The starting design is an 81-residue minibinder that rests its first and third helices against the target, a YdhG-like domain-containing protein.

Target sequence: MSENKTQPTDEEVAAFLATVEHPTRRADALSLDTLFREVTGWRPRMWGPSIVGYGSYRYTYDSGRSGEMCATGFSPRKANLSIYIMPGYADFGDILADLGKHRLGKACLYVNKLADIDRAVLKRLIRAGLDDLAARWPVAPS

Starting design: GPELSEQEKRLLEFAIDQAKDFYEHFKGNPKAEAIMADYIDRMKEAARAAKDGKISLKAFSAILYEMDEAILKIEAELEAQ

This is the structural model for those sequences.
């Protein structure tokens, strides 16, 4: 049995979360990190300047363009919390109906603050999204 | 600077798509639409510059944070109406 060890990506994420100036947003971001770790069993890394991402998947578009992206994650923005469910949201209407106050865009699920939503429902959404993603593309833990 | 990875290019595209989500959200408010359209244009230009190695991803992220501040102000003004 081996112990989990601090990774450079863990330190990078902790440093990023410490930069979130708004106290409520920062507390919500820390809570989201805990929630995502609990749901996924994975460690986060930064994906670009502001996305805290968990796991990864490899995709190939019909054009032949291929790459890798986080399997799920969030970004604590000044105006909201952006949450990334990579298959999209079309198949999760029943879960979203129970979530609480949110806005769907084409790119993200937007939540003003965690107090507006049911955390157990959010966990269900994350798990459902990961299951659907894994049925479509290779998903790797982080 | 170094050429962006495919992953980094997709992240730039994703950020621009988020800006477009807010443009649509503010549809019907001409002042807010103009502000978001300007950020979308600025982000597209910055993304091209980053792909060409002329600016860093950090410089791109500064535009993102500025846009978020603008969104917050727009929402506060609309809520006060």
């Amino acid at each position: 049995m081996s112990e989990n060890k601090t990774q450079p990506t863990d330190e990078e994420v902790a440093a990023f979360l410490a930069t979130v100036e708004h106290p409520t947003r920062r507390a919500d971001a820390l809570s989201l990190d805990t929630l995502f770790r609990e749901v996924t069993g994975w460690r986060p890394r930064m994906w670009g300047p502001s996305i805290v991402g968990y796991g990864s998947y490899r995709y190939t578009y019909d054009s032949g363009r291929s790459g890798e992206m986080c399997a799920t994650g969030f970004s604590p923005r000044k105006a909201n919390l952006s949450i990334y469910i990579m298959p999209g949201y079309a198949d999760f209407g029943d879960i979203l109906a129970d979530l609480g106050k949110h806005r769907l865009g084409k790119a993200c699920l937007y939540v003003n603050k965690l107090a507006d939503i049911d955390r157990a429902v959010l966990k269900r959404l994350i798990r459902a999204g990961l299951d659907d993603l894994a049925a479509r593309w290779p998903v790797a833990p982080s | 600077g170094p050429e962006l990875s495919e992953q980094e290019k997709r992240l730039l595209e994703f950020a621009i798509d988020q800006a477009k989500d807010f443009y649509e959200h503010f549809k019907g408010n001409p002042k807010a639409e103009a502000i978001m359209a300007d950020y979308i244009d600025r982000m597209k230009e910055a993304a091209r510059a980053a792909k060409d190695g002329k600016i860093s991803l950090k410089a791109f992220s500064a535009i993102l944070y500025e846009m978020d501040e603008a969104i917050l102000k727009i929402e506060a003004e609309l809520e006060a109406q």

Helix 1 runs across the target's strands and on to a loop, with binder Glu6 and Glu13 pairing with target Arg65, Leu11 and Phe14 lying on nonpolar side chains, and Arg10, Gln18 and Asp21 making hydrogen bonds. On helix 3, binder Asp68 and Glu69 form salt bridges with target Arg77 and Lys78. All structures and effects on binding here are computed, not measured, and may be mistaken.

## Variant 1: R10I

R10I, on helix 1, ranks far worse than the start. Binder Arg10 hydrogen-bonds to target Tyr57 and lies against Tyr59 and Met69. Short, branched isoleucine has no polar tip and probably cannot span this site, though the variant's placement is too uncertain to show new contacts.

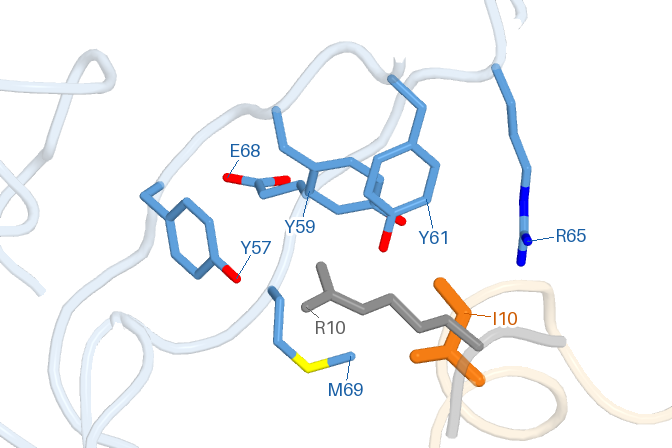
R10I laid onto the earlier pose, with the old side chain gray, the new one orange, and target residues including Tyr57, Tyr59 and Met69 blue. These views use one predicted model apiece and draw its polar contacts as dashes; the description keeps to bonds found in a majority of the models.

## Variant 2: E6D

E6D leaves predicted binding about the same, so the start remains the running best. The shorter acid gives up the salt bridge to target Arg65 and only grazes that residue and Ser66. Elsewhere, binder Asp68 gains a hydrogen bond to the backbone of target Lys78. The bridge may be dispensable, or the changes may cancel.

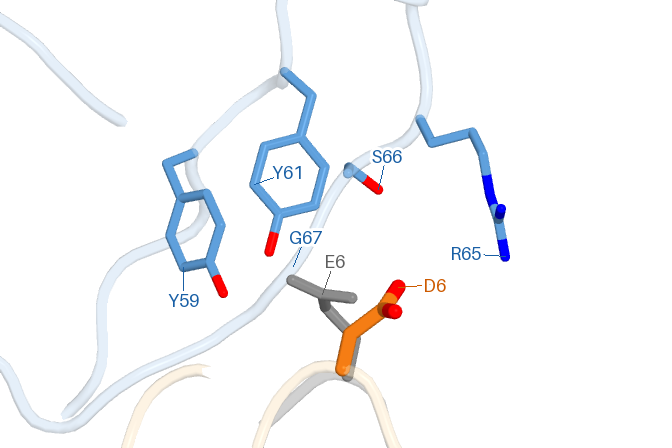
E6D beside target Tyr59, Arg65 and Ser66.

## Variant 3: D68N

With D68N on helix 3, the design is far less likely to bind, by the model. Binder Asp68 sits against target Arg77 and Lys78, pairing with the arginine, while the variant has no reliable placement. Asparagine keeps nearly the same shape, which points to the lost charge as the cause.

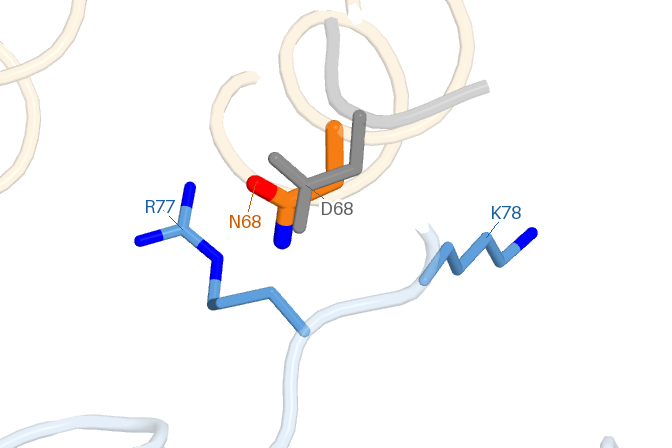
D68N overlaid on the earlier pose, with target Arg77 and Lys78.

## Variant 4: R10M

R10M is predicted to diminish binding sharply. Methionine lies along target Trp47, Tyr59 and Gly67 through Met69, but lacks arginine's hydrogen bond to Tyr57. Binder Glu6 also loses its packing against target Arg65, and binder Asp21 its bond to the backbone of target Ala107. A long nonpolar chain apparently cannot replace arginine's charged, hydrogen-bonding end.

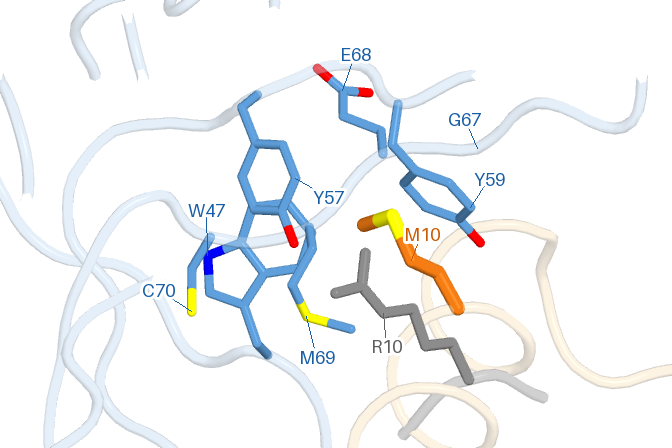
R10M among target Trp47, Tyr57, Tyr59 and Met69.

## Variant 5: Y65F

Y65F, on helix 3, ranks far worse. Binder Tyr65 only brushes target Pro49 and Lys78, yet removing its hydroxyl leaves the complex without a dependable arrangement. Such light contacts do not explain the result, although the position may prefer a polar group.

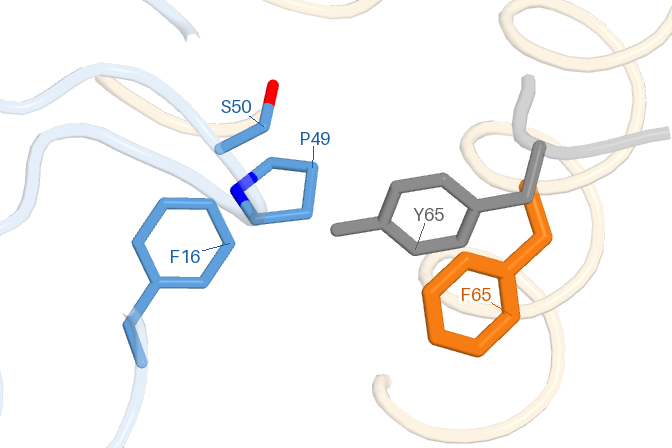
Y65F superimposed on the earlier pose, near target Phe16, Pro49 and Ser50.

## Variant 6: E69L

By the model, E69L makes binding much less likely. Binder Glu69 forms a salt bridge with target Lys78, which leucine hardly reaches. On helix 1, Arg10 gains a hydrogen bond to target Tyr59, but binder Glu6 loses its packing and Glu13 its salt bridge with target Arg65. An acid seems the better partner for the lysine, though those distant shifts may contribute.

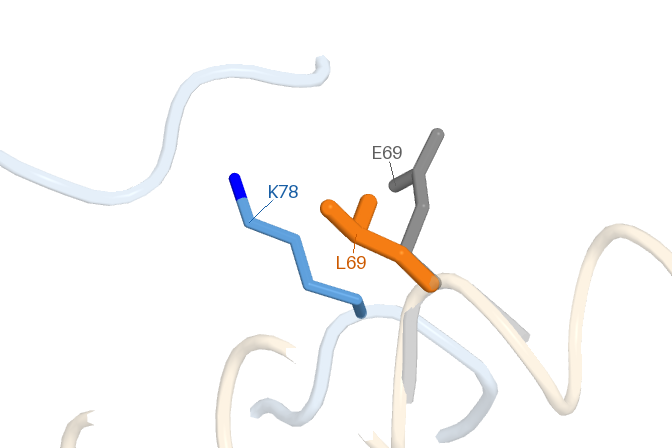
E69L next to target Lys78.

## Variant 7: L64W

L64W ranks worse than the running best. Binder Leu64, on helix 3, skims target Pro49 and Arg77, and tryptophan makes fuller contact with both. Meanwhile, binder Gln7 loses its hydrogen bond to target Arg45. The bulky ring may nudge the binder enough to outweigh its added contact.

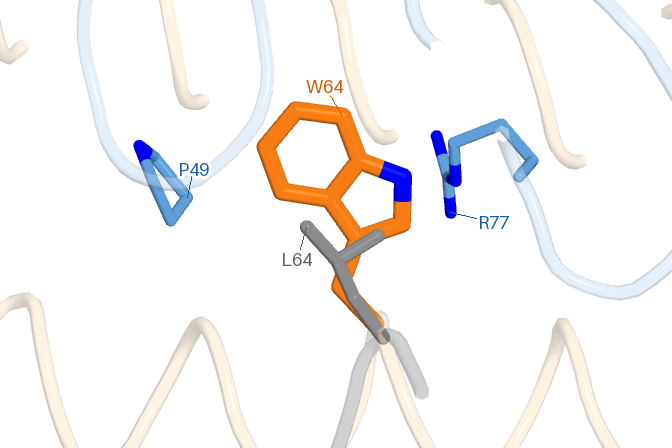
L64W with target Pro49 and Arg77.

## Variant 8: D68A

D68A is predicted to diminish binding greatly. Alanine removes the carboxylate that pairs with target Arg77, along with much of the side chain lying against Lys78, and no trustworthy pose emerges. As with asparagine, the missing negative charge is a likely reason.

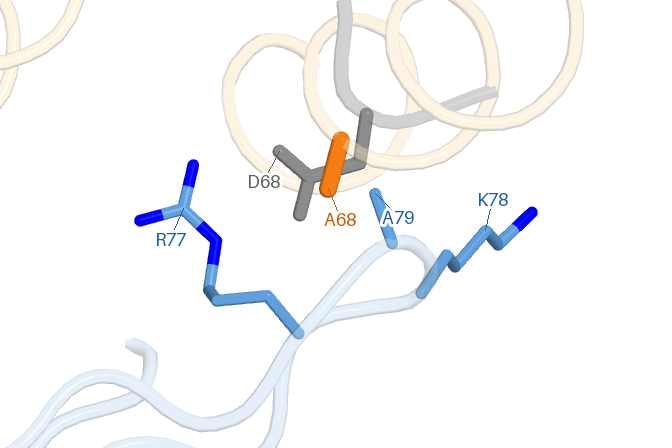
D68A placed on the earlier pose, beside target Arg77, Lys78 and Ala79.

## Variant 9: Y65L

The Y65L variant is far less likely to bind, by the model. It cannot be positioned with confidence, and tyrosine's slight contacts with target Pro49 and Lys78 again offer little explanation. Both an aromatic and an aliphatic replacement fare poorly, suggesting that a purely nonpolar side chain is unwelcome here.

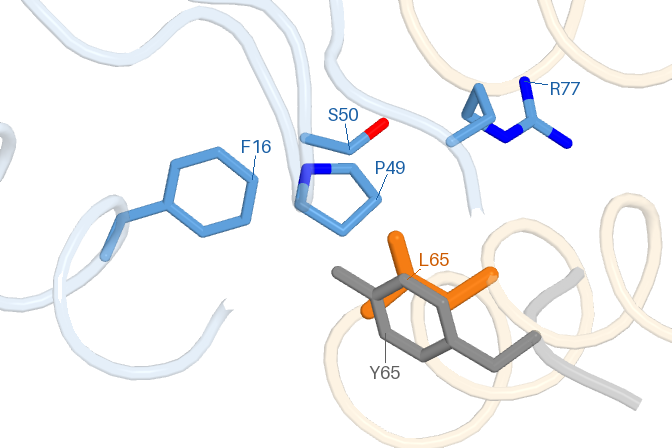
Y65L laid onto the earlier pose, near target Pro49, Ser50 and Arg77.

## Variant 10: Q18G

Q18G, within helix 1, ranks far worse. Binder Gln18 hydrogen-bonds to target Arg77, Ser82 and Tyr84, whereas glycine has only glancing contact with Ala107 and Tyr110. The salt bridge from binder Glu13 to target Arg65 also disappears. The lost bonds need not be the cause, since glycine also makes the backbone flexible and may loosen the helix.

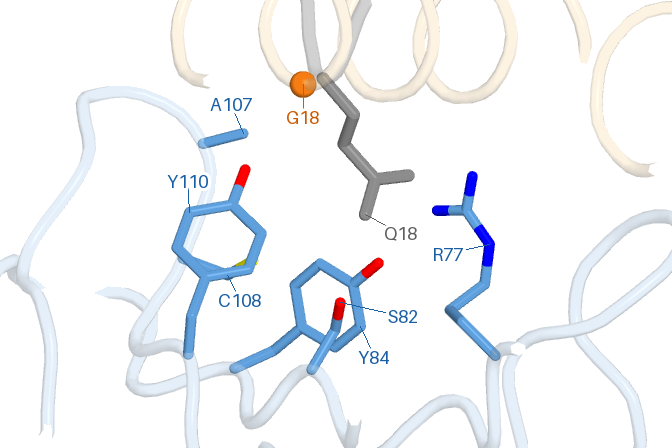
Q18G among target Arg77, Ser82, Tyr84 and Tyr110.

## Variant 11: D68W

D68W is predicted to diminish binding severely. A large neutral ring replaces the acid paired with target Arg77, and the binder's position becomes uncertain. Crowding may play a part, but what this edit shares with D68N and D68A is the loss of charge.

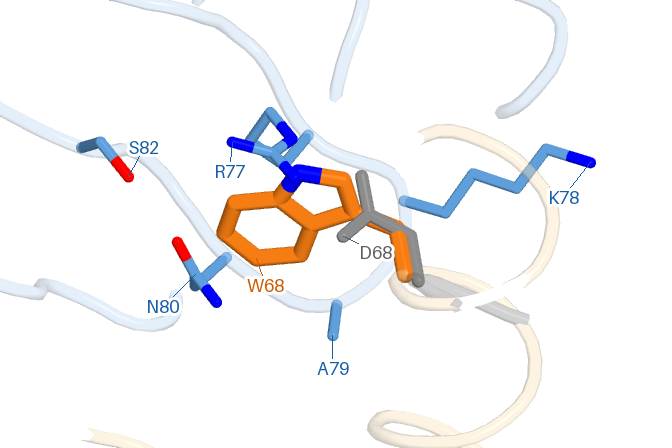
D68W overlaid on the earlier pose, with target Arg77, Lys78, Ala79 and Asn80.

## Variant 12: Y65D

Y65D is predicted to boost binding and becomes the running best. Like tyrosine, aspartate makes only slight contact with target Lys78, and it no longer reaches Pro49. Neighboring binder Leu64 now settles against target Arg77. Asp65 forms no salt bridge, so the benefit may come from adding negative charge near the target's basic patch.

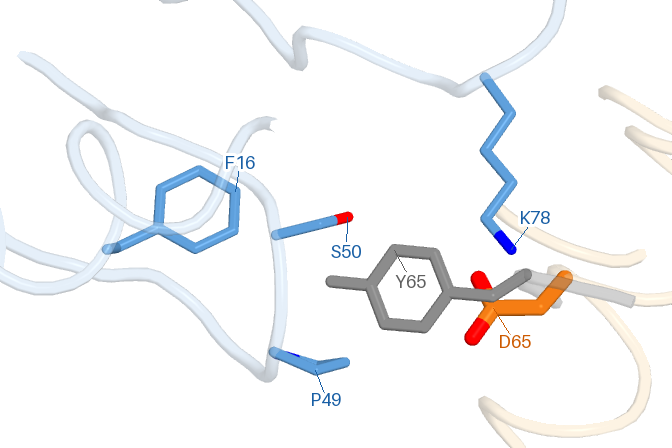
Y65D near target Pro49, Ser50 and Lys78.

## Variant 13: Q18A

Added to Y65D, Q18A ranks about the same and is not carried forward. In the running best, binder Gln18 hydrogen-bonds to target Ser82 and Tyr84 and touches Cys108, while alanine merely brushes Ala107 and Tyr110. Those bonds therefore look expendable. Alanine favors helices, which could explain the contrast with glycine, although the two edits are made on different backgrounds.

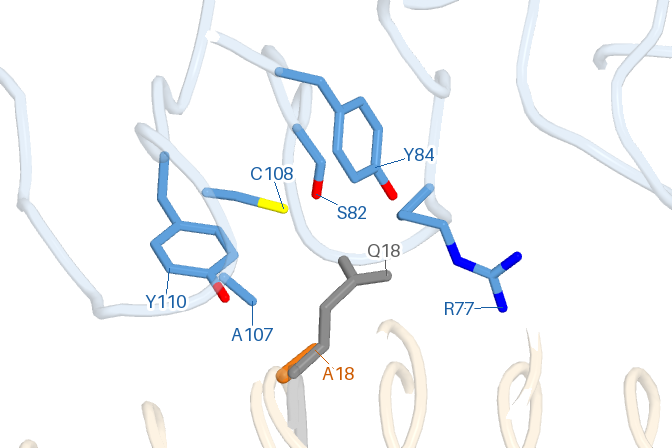
Q18A among target Ser82, Tyr84, Ala107 and Cys108.

## Variant 14: D68Q

D68Q ranks far worse than the running best. Binder Asp68 here has both its salt bridge to target Arg77 and a hydrogen bond to the backbone of Lys78. Glutamine still lies against Arg77 and bonds to the backbone of Ala79 instead, but cannot form an ion pair. Binder Gln18 also loses its bond to target Ser82, and binder Ser61 its packing against target Pro49. Hydrogen bonding alone seems a poor substitute for the charge.

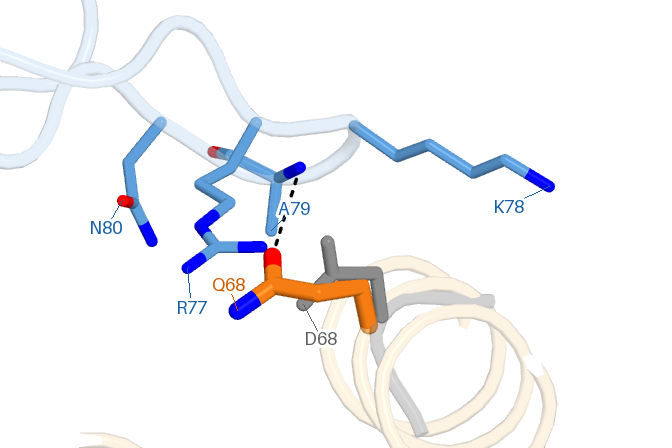
D68Q beside target Arg77, Lys78 and Ala79.

## Variant 15: D21P

By the model, D21P leaves the design far less likely to bind. Binder Asp21 nestles against a target loop, hydrogen-bonding to the backbone of Lys106 and Ala107 and to nearby Tyr110. The variant has no reliable pose. Proline both removes the carboxylate and probably distorts helix 1, and this edit cannot separate the two effects.

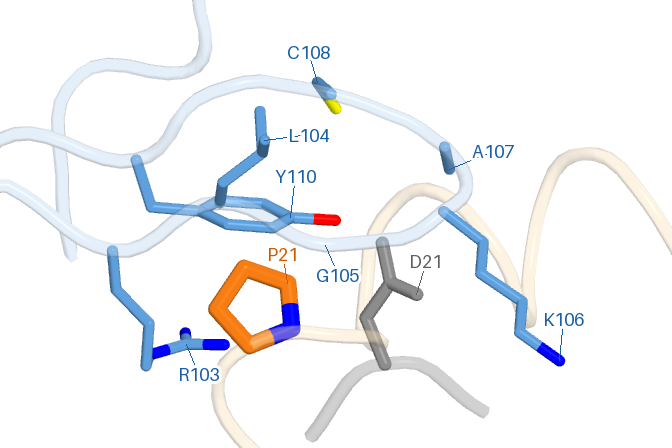
D21P superimposed on the earlier pose, with target Gly105, Lys106, Ala107 and Tyr110.

## Variant 16: S61I

S61I, on helix 3, makes little difference to the ranking and is not kept. Serine and isoleucine both rest on target Pro49, so the larger side chain finds no new partner. Binder Glu6 gains contact with target Ser66, while binder Arg10 loses its hydrogen bond to target Tyr57, hinting that arginine's value goes beyond that bond.

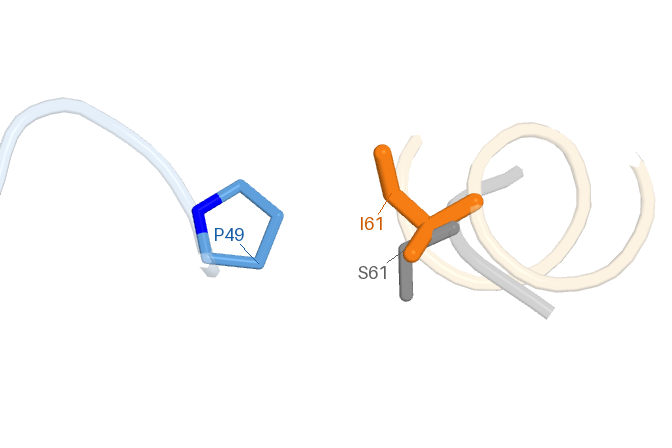
S61I next to target Pro49.

## Variant 17: F14M

F14M ranks better and joins Y65D in the running best. Before the edit, binder Phe14 on helix 1 lies against target Met69 and Met86, and methionine keeps Met69 while exchanging Met86 for Tyr84. Binder Asp21 gains a bond to the backbone of target Cys108 and binder Glu6 meets target Ser66, though binder Leu64 eases off target Arg77. The flexible side chain may fit this nonpolar surface better than a rigid ring does.

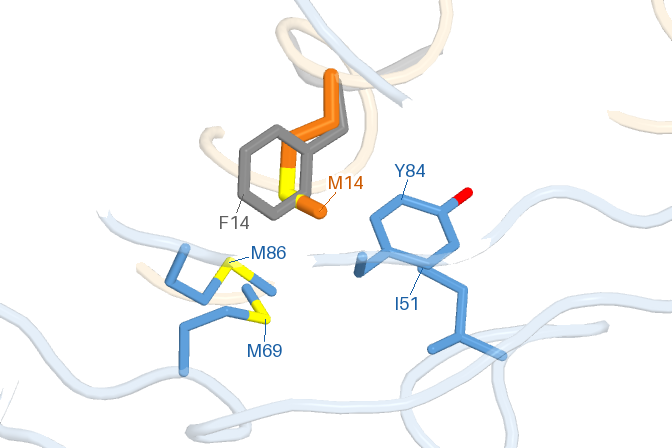
F14M among target Ile51, Met69, Tyr84 and Met86.

## Variant 18: E6R

With E6R, the design is about as likely to bind, by the model, and the running best is unchanged. Binder Glu6 hydrogen-bonds to target Tyr59 and pairs with Arg65. Arginine instead brings a like charge close to Arg65 while bonding to the backbone of Ser66. Binder Glu13 loses its bridge to target Arg65 too, and binder Leu72 its packing against target Lys78. As E6D suggests, charge pairing at this end seems to matter little.

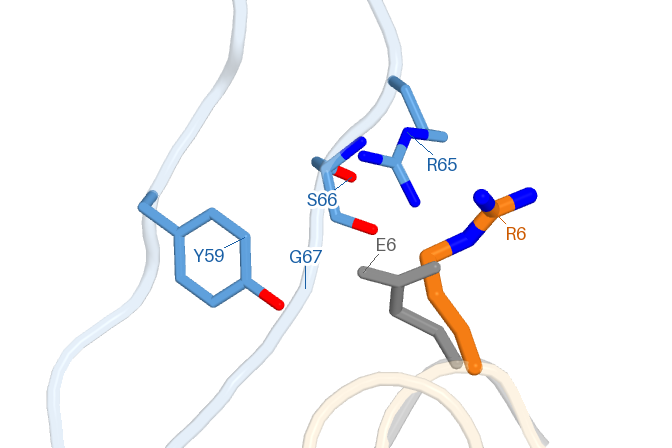
E6R beside target Tyr59, Arg65 and Ser66.

## The final design and what the target favors

The best design overall carries Y65D and F14M and ranks far better than the start, with a confidently predicted interface.

Final design: GPELSEQEKRLLEMAIDQAKDFYEHFKGNPKAEAIMADYIDRMKEAARAAKDGKISLKAFSAILDEMDEAILKIEAELEAQ

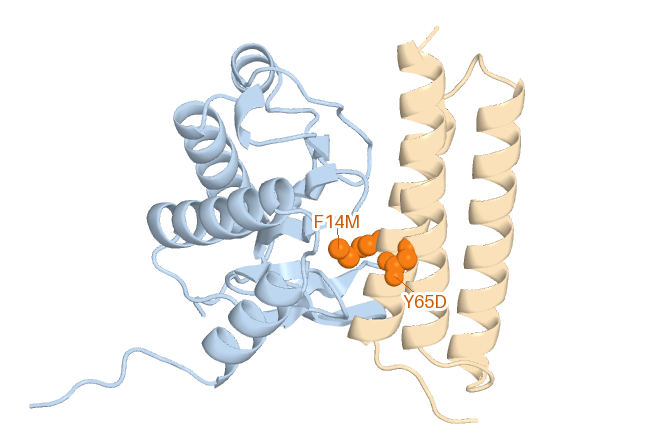
The final complex, with the target pale blue, the binder pale orange, and the side chains changed by F14M and Y65D as orange spheres.

The predictions favor an acidic face on binder helix 3, opposite target Arg77 and Lys78. Binder Asp68 has the strongest support, since small, large and polar neutral replacements all rank far worse. Glutamate is preferred to leucine at position 69, and aspartate is the best residue tried at 65 despite making little direct contact.

On binder helix 1, they favor arginine at 10, long and charged, beside target Tyr57 and Tyr59, and flexible methionine at 14 against target Met69 and Tyr84. Binder Asp21 appears to anchor the backbone of target Lys106 through Cys108, although proline is its only comparison. Binder positions 6 and 61 tolerate the replacements tried, and 18 accepts alanine in the presence of Y65D.

The predictions argue against neutralizing binder positions 68 and 69, placing purely nonpolar side chains at 10 or 65, adding tryptophan's bulk at 64, and introducing helix breakers such as glycine at 18 or proline at 21.